Side-chain substitutions in an antibody Fv directed at a NifU domain

The target is a NIF system FeS cluster assembly NifU C-terminal domain-containing protein from Chloroflexota, modeled with this sequence: MKGLIEGLNSYITTYHGGAVDFVSFDGKVVKVKLGGACLGCPLSPVTLKGWVEGTIRQFFPEIEKVEAVN

The starting antibody Fv has this sequence: VH: EVQLVQSGAEVKKPGESLKISCKGSGYKFEFYHTGWVRQMPGKGLEWMGDIYPYFDDITYSEKFKVQVTISADKSISTAYLQWSSLKASDTAMYYCARLTFDFFTGGTTGFHYWGQGTLVTVSS VL: DIVMTQTPLSLSVTPGQPASISCRSSQSVVGKNGNTYLHWYLQKPGQSPQLLIYKVSNRASGVPDRFSGSGSGTDFTLKISRVEAEDVGVYYCSQDLKIRATFGQGTKVEIK

Predicted starting complex, target first:
Amino acid sequence: MKGLIEGLNSYITTYHGGAVDFVSFDGKVVKVKLGGACLGCPLSPVTLKGWVEGTIRQFFPEIEKVEAVN
Amino acid sequence: EVQLVQSGAEVKKPGESLKISCKGSGYKFEFYHTGWVRQMPGKGLEWMGDIYPYFDDITYSEKFKVQVTISADKSISTAYLQWSSLKASDTAMYYCARLTFDFFTGGTTGFHYWGQGTLVTVSS
Amino acid sequence: DIVMTQTPLSLSVTPGQPASISCRSSQSVVGKNGNTYLHWYLQKPGQSPQLLIYKVSNRASGVPDRFSGSGSGTDFTLKISRVEAEDVGVYYCSQDLKIRATFGQGTKVEIK
Repeated sequence: MKGLIEGLNSYITTYHGGAVDFVSFDGKVVKVKLGGACLGCPLSPVTLKGWVEGTIRQFFPEIEKVEAVN
Repeated sequence: EVQLVQSGAEVKKPGESLKISCKGSGYKFEFYHTGWVRQMPGKGLEWMGDIYPYFDDITYSEKFKVQVTISADKSISTAYLQWSSLKASDTAMYYCARLTFDFFTGGTTGFHYWGQGTLVTVSS
Repeated sequence: DIVMTQTPLSLSVTPGQPASISCRSSQSVVGKNGNTYLHWYLQKPGQSPQLLIYKVSNRASGVPDRFSGSGSGTDFTLKISRVEAEDVGVYYCSQDLKIRATFGQGTKVEIK
């Protein structure tokens, strides 16, 4: 899980200027810290969270949700 | 299994419009780059651009950015390549291909999956 | 854009003999993460291109071990240790640094 989140952060930082940091994973809920902005547009926290969750489910289809924490 | 299925061959006249399609299946279409590649008769491969449907991020090759429009409809897992006014020089085979990004190594691994191609013939 | 230059553009090989194709990039294809975004494709007659080698030396799934890639910086090589009839087609090197691809001109490989 942590390694996947690091890869997501690498992608989003490179191509949108945002950030995704791993916080915790209890086997069902992934908690992340979201930051930054997209290249040339504001990145919605909802849009970024949806991307993080949709991408994680491709590798971990059993997760219940992704939560953004401050 | 991952598949890219393209629309059928087209025969057109100069000045006509055209929109060809590439439907992806067996994967979460909106979370992958779909690229378009031109091959003129007897010539090599030319990257035209790609789309990342989740963000609607579209990147064009400088050569093609005013000649074609790239778009996608993620509700039907389909990418499009479109001309407003075809020229005879647009006669070519057009491929779509899925770029693979490995989040564990942090980089692209090339175009692992290709469509069957769409032959576009533009003749006066 | 990064220009990819292949040599030779055409190669005629006796079955069972080795073949070697060179690819040069106009600038570095090494990313900040240290990966080298250099790939090789084969387009067999009448078919779509297929990935052979990714990131210099990694064989794609189902690619025989007679295919190998090497190189660094701006100079890269694809080798076929023993050419078989099924290896005929056009070989392309490609880079996709920053998800902006360019292809070499292609090397046509034929059997004598």

The site is mostly helical. CDR-H1 meets target W51, G54 and Q58, while CDR-H2 lies against a patch that includes target H16, T47 and W51. CDR-H3 covers the surface around target L4, Y11 and F59, and CDR-L3 touches target Y15. Antibody residues are labeled VH or VL and numbered sequentially along each chain.

Each mutant is compared with the working design, the best variant up to that point. All structures and binding effects are computed estimates that have not been checked by experiment.

The VH F104Y substitution leaves predicted affinity about the same. Tyrosine keeps the phenylalanine's contacts with target L4 and F59 and also reaches G3, but neighboring VH F103 loses its own contacts with L4 and F59. Gain and loss may cancel, and VH F104 stays.

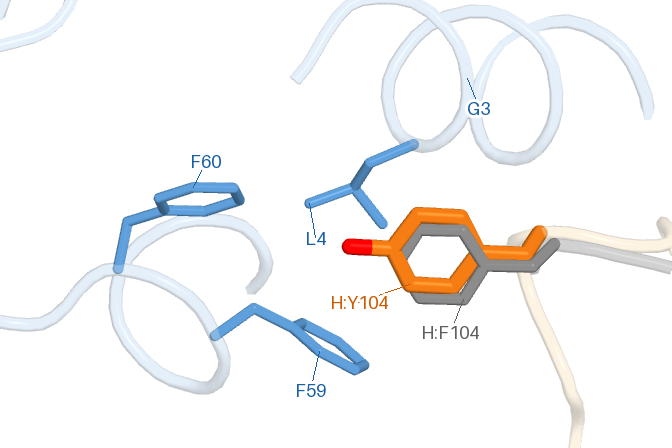
VH F104Y beside target G3, L4, F59 and F60, with the old side chain in gray, the new one in orange and target residues in blue. In every panel, a dashed line is a polar contact in that particular model; only those that persist from model to model count as bonds in the text.

The VH F55S mutant is a poorer predicted binder. This CDR-H2 phenylalanine nestles among target I12, H16, L43, T47 and W51. With serine, the antibody adopts a different pose, in which the small side chain touches target V46 and T47 and hydrogen bonds to the latter. That bond apparently cannot replace a ring in a largely nonpolar patch.

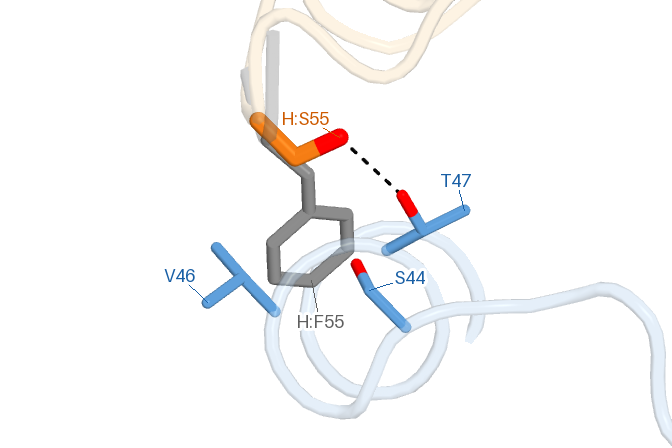
VH F55S with target S44, V46 and T47, the old antibody superimposed on the new pose.

VH Y54R is expected to reduce affinity sharply. The tyrosine lies against target T47, G50 and W51 and hydrogen bonds to the backbone of T47 and W51. The arginine mutant cannot be placed reliably on the target. Glycine leaves a helix surface exposed, which probably suits a flat ring better than a flexible, charged chain.

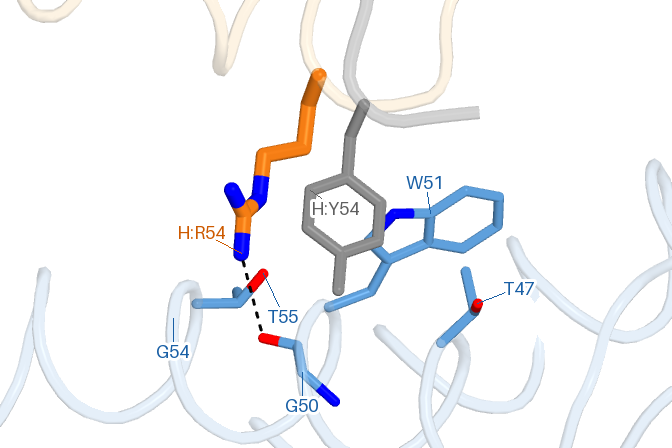
VH Y54R with target T47, G50, W51, G54 and T55.

With VH F101P, predicted binding is essentially unchanged. Proline gives up this CDR-H3 position's packing against target Y11. VH H33 and F103 also lose interactions with Y11, and VH Y54 leaves target G50. However, VH F55 now touches Y11 and VH D57 hydrogen bonds to it, which may compensate. The working design keeps phenylalanine.

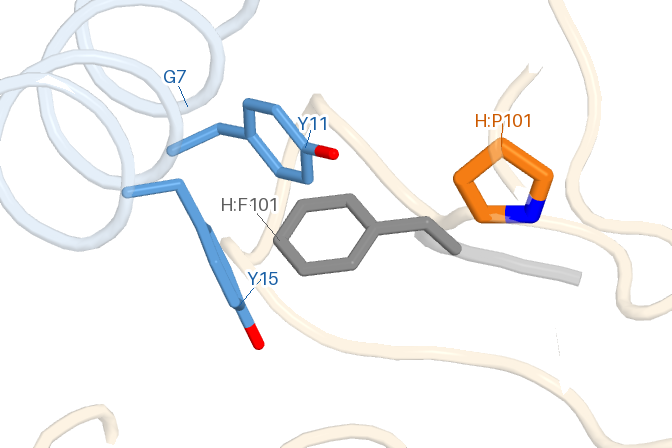
VH F101P with target G7, Y11 and Y15.

The VH Y52R mutant is predicted to bind far more weakly. In CDR-H2, this tyrosine both packs against target W51 and hydrogen bonds to it. Modeling yields no dependable arrangement for the mutant, so its contacts are unknown, but the loss of an aromatic partner for the tryptophan is a plausible cause.

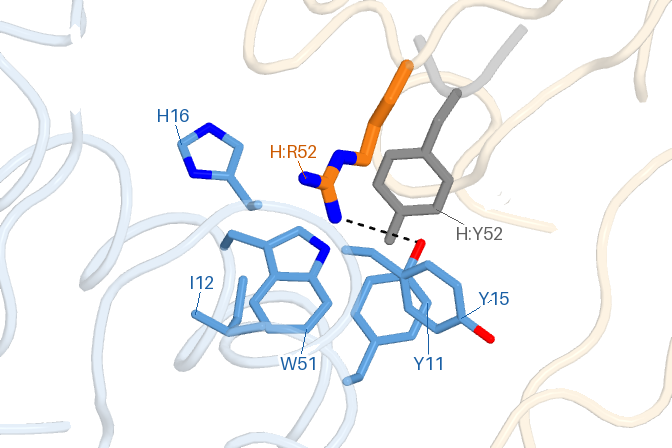
VH Y52R with target Y11, I12, Y15, H16 and W51.

VH D57E makes little difference to expected affinity. Longer by one methylene group, glutamate preserves the hydrogen bond from CDR-H2 to target H16 and adds packing there, while VH F104 picks up target G3. Either carboxylate seems to serve the histidine, and aspartate is retained.

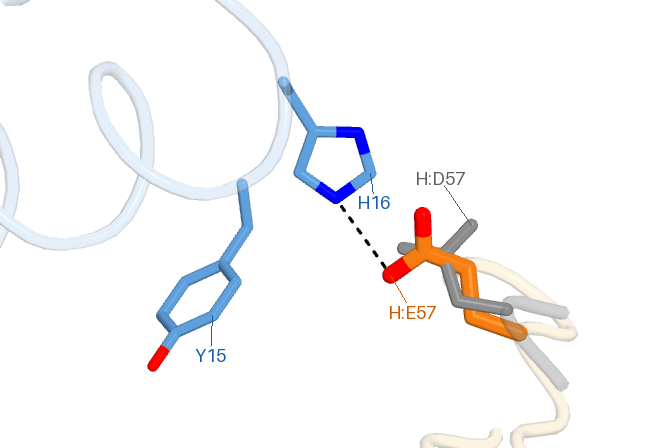
VH D57E with target Y15 and H16.

The VH T108F mutant is a better predicted binder. Threonine at this CDR-H3 position has no consistent contact with the target, whereas phenylalanine reaches target Y15, already touched by VL I99. Covering more of that aromatic ring probably outweighs the contact that VH F103 loses with target W51. This mutant becomes the working design.

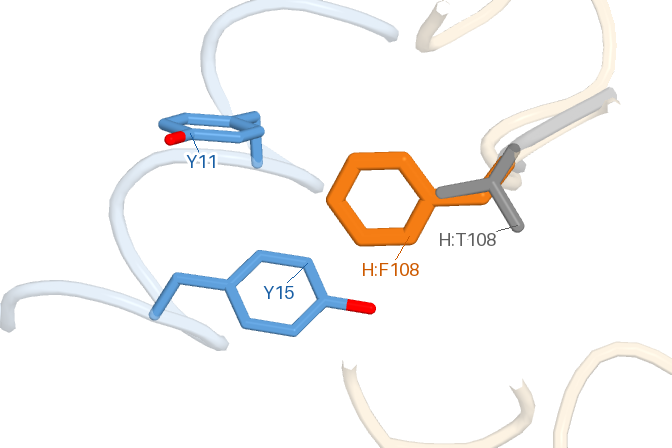
VH T108F with target Y11 and Y15.

On this background, VH K28Y has no appreciable effect on predicted binding. Lysine and tyrosine both rest against target Q58, suggesting that this CDR-H1 contact depends on neither a charge nor a ring. Lysine stays.

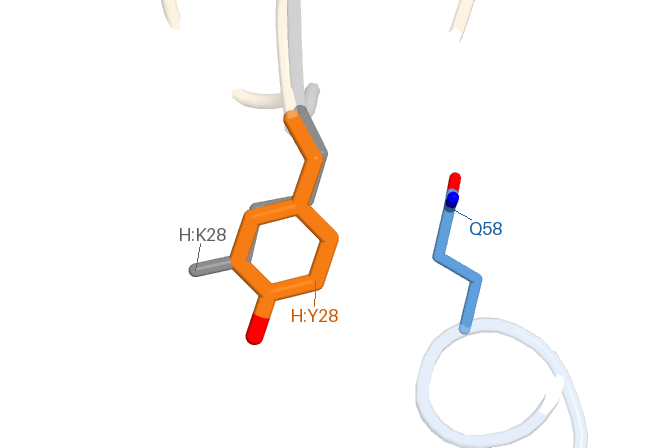
VH K28Y with target Q58.

The VH Y54W mutant is predicted to bind about as tightly as the working design. Tryptophan still covers target G50 and W51 and hydrogen bonds to the T47 backbone, though it loses the T47 packing and the bond to W51. Set beside the arginine result, this suggests a preference for an aromatic face with a hydrogen bond donor. Tyrosine is kept.

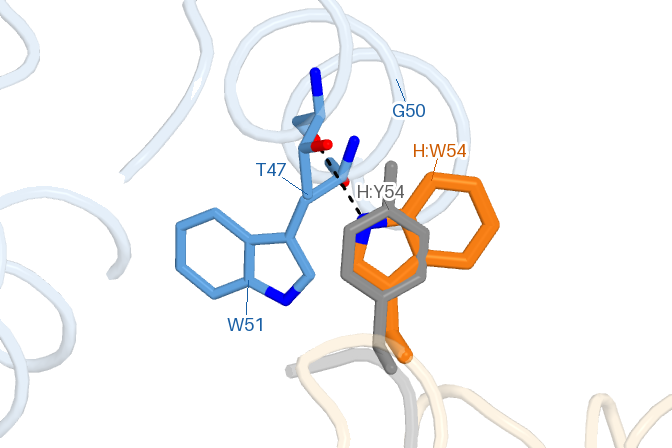
VH Y54W with target T47, G50 and W51.

Expected affinity holds steady with VH Y32N. Asparagine maintains the hydrogen bond from CDR-H1 to target Q58 without the tyrosine's packing, so the ring appears to add little. The substitution is not carried forward.

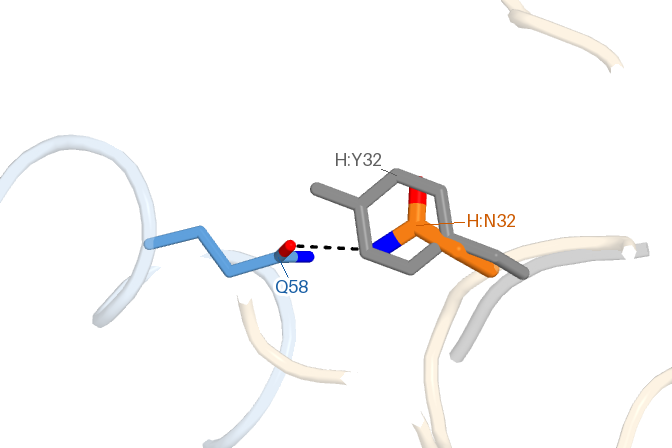
VH Y32N with target Q58.

VH G106F is expected to reduce affinity. Glycine only grazes target S10, while phenylalanine lies against both S10 and Y11, so the contacts alone do not explain the decline. CDR-H3 may need glycine's small size or backbone freedom here.

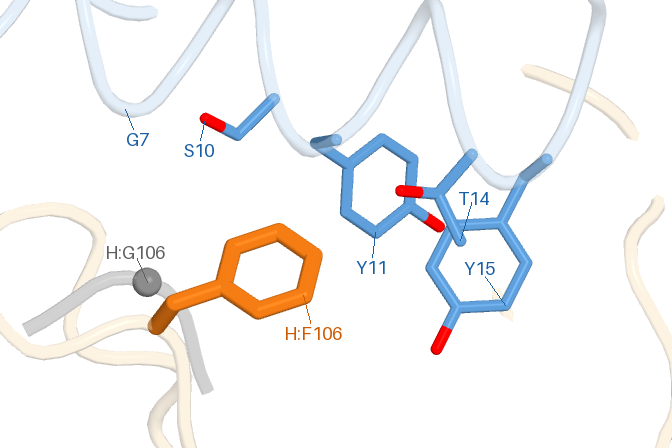
VH G106F with target G7, S10, Y11, T14 and Y15.

The VH F103Y mutant is predicted to bind more tightly. Both rings contact the same target residues, L4, G7, L8, Y11, T55 and F59, spanning two helical segments. The added hydroxyl shows no hydrogen bond to the target, leaving the source of the gain unclear. VH F103Y joins VH T108F in the working design.

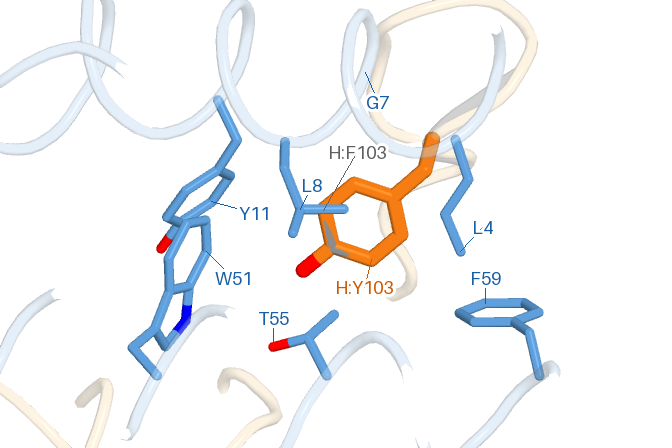
VH F103Y with target L4, G7, L8, Y11, W51, T55 and F59.

The double substitution VL G31D + VL Y37V is expected to enhance affinity. Neither CDR-L1 position makes a lasting target contact before or after the change. Between them, however, VL K32 now packs against target T14 and VL N33 hydrogen bonds to target S10. The pair may reposition the loop toward these polar side chains, although their separate contributions are unknown. Both are carried forward.

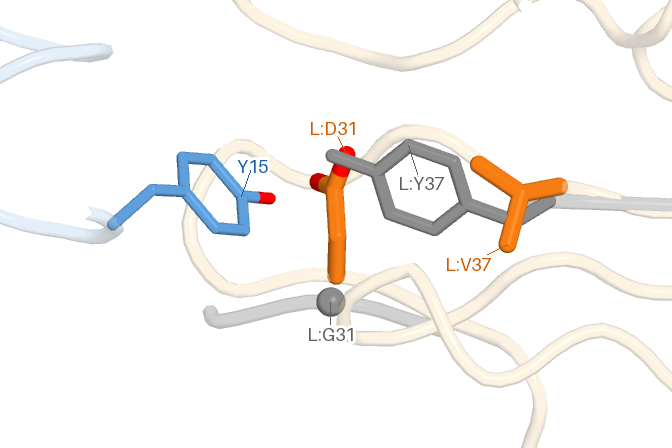
VL G31D + VL Y37V with target Y15.

VH Y103N gives a poorer predicted binder. Of the broad surface covered by tyrosine, asparagine reaches only target L4. A short, polar side chain presumably cannot fill the space that either aromatic ring occupies, and tyrosine remains.

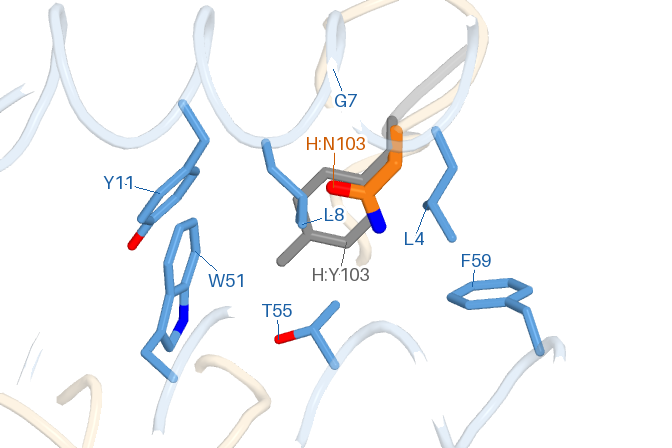
VH Y103N with target L4, G7, L8, Y11, W51, T55 and F59.

The VH F31L + VH F101N mutant is predicted to bind much more weakly. In CDR-H1, leucine keeps contact with target G54 but exchanges W51 for Q58. Asparagine loses the contacts that VH F101 makes with target Y11 and Y15 in the working design. The tolerance of VH F101P casts suspicion on the lost W51 contact, but that mutant had a different side chain and background, so neither substitution can be singled out.

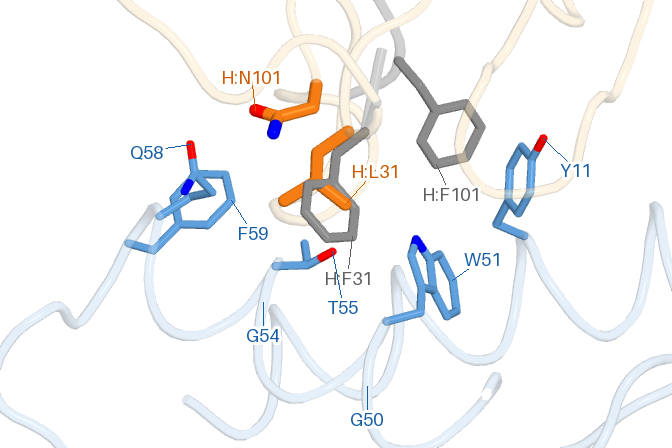
VH F31L + VH F101N with target Y11, W51, G54, Q58 and nearby residues.

VL I99Y is expected to reduce affinity. Isoleucine and tyrosine both touch target Y15, and the contacts offer no clear explanation. The larger ring may fit less comfortably at a residue that VH F101 and F108 also approach.

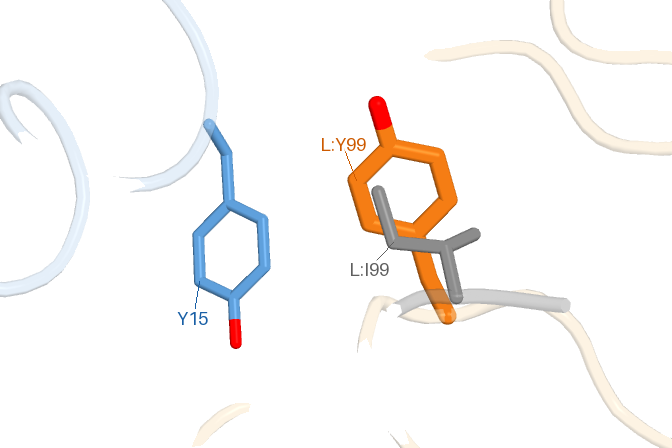
VL I99Y with target Y15.

The best design overall carries VH F103Y + VH T108F + VL G31D + VL Y37V. It is a far better predicted binder than the starting Fv, and its interface is modeled with confidence.

Its sequence is: VH: EVQLVQSGAEVKKPGESLKISCKGSGYKFEFYHTGWVRQMPGKGLEWMGDIYPYFDDITYSEKFKVQVTISADKSISTAYLQWSSLKASDTAMYYCARLTFDYFTGGFTGFHYWGQGTLVTVSS VL: DIVMTQTPLSLSVTPGQPASISCRSSQSVVDKNGNTVLHWYLQKPGQSPQLLIYKVSNRASGVPDRFSGSGSGTDFTLKISRVEAEDVGVYYCSQDLKIRATFGQGTKVEIK

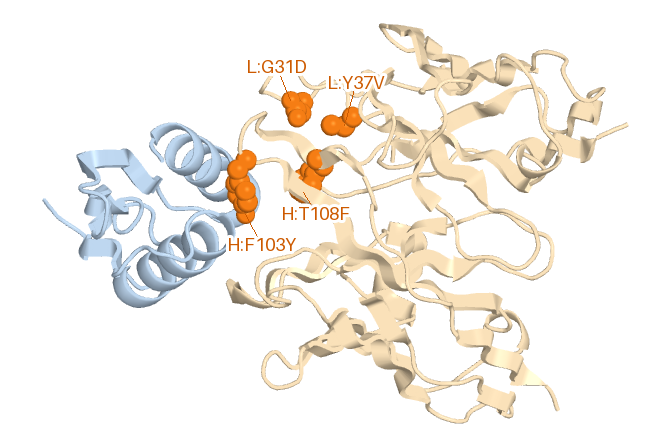
The whole final complex, with the target in pale blue, the antibody in pale orange and side chains that differ from the start as orange spheres.

Against this target, the predictions favor aromatic side chains laid over the helices. VH F31, Y52, Y54 and F55 surround target W51, with tryptophan an acceptable alternative at VH 54. VH 103 calls for a ring, preferably tyrosine, across the patch that includes target L4, Y11 and F59, with phenylalanine or tyrosine beside it at VH 104. At target Y15, the favored partners are phenylalanine at VH 108 and isoleucine at VL 99.

Polar contacts complete the modeled interface. Either acidic residue at VH 57 suits target H16, the contacts of VH 28 and 32 with target Q58 allow some variation, and VL D31 with V37 favors CDR-L1 contact with target S10 and T14. The predictions argue against arginine at VH 52 or 54, small polar residues at VH 55 or 103, and the combination VH F31L + VH F101N. They also disfavor phenylalanine at VH 106 and tyrosine at VL 99, so a new ring that touches the target is not by itself a reason to expect tighter binding.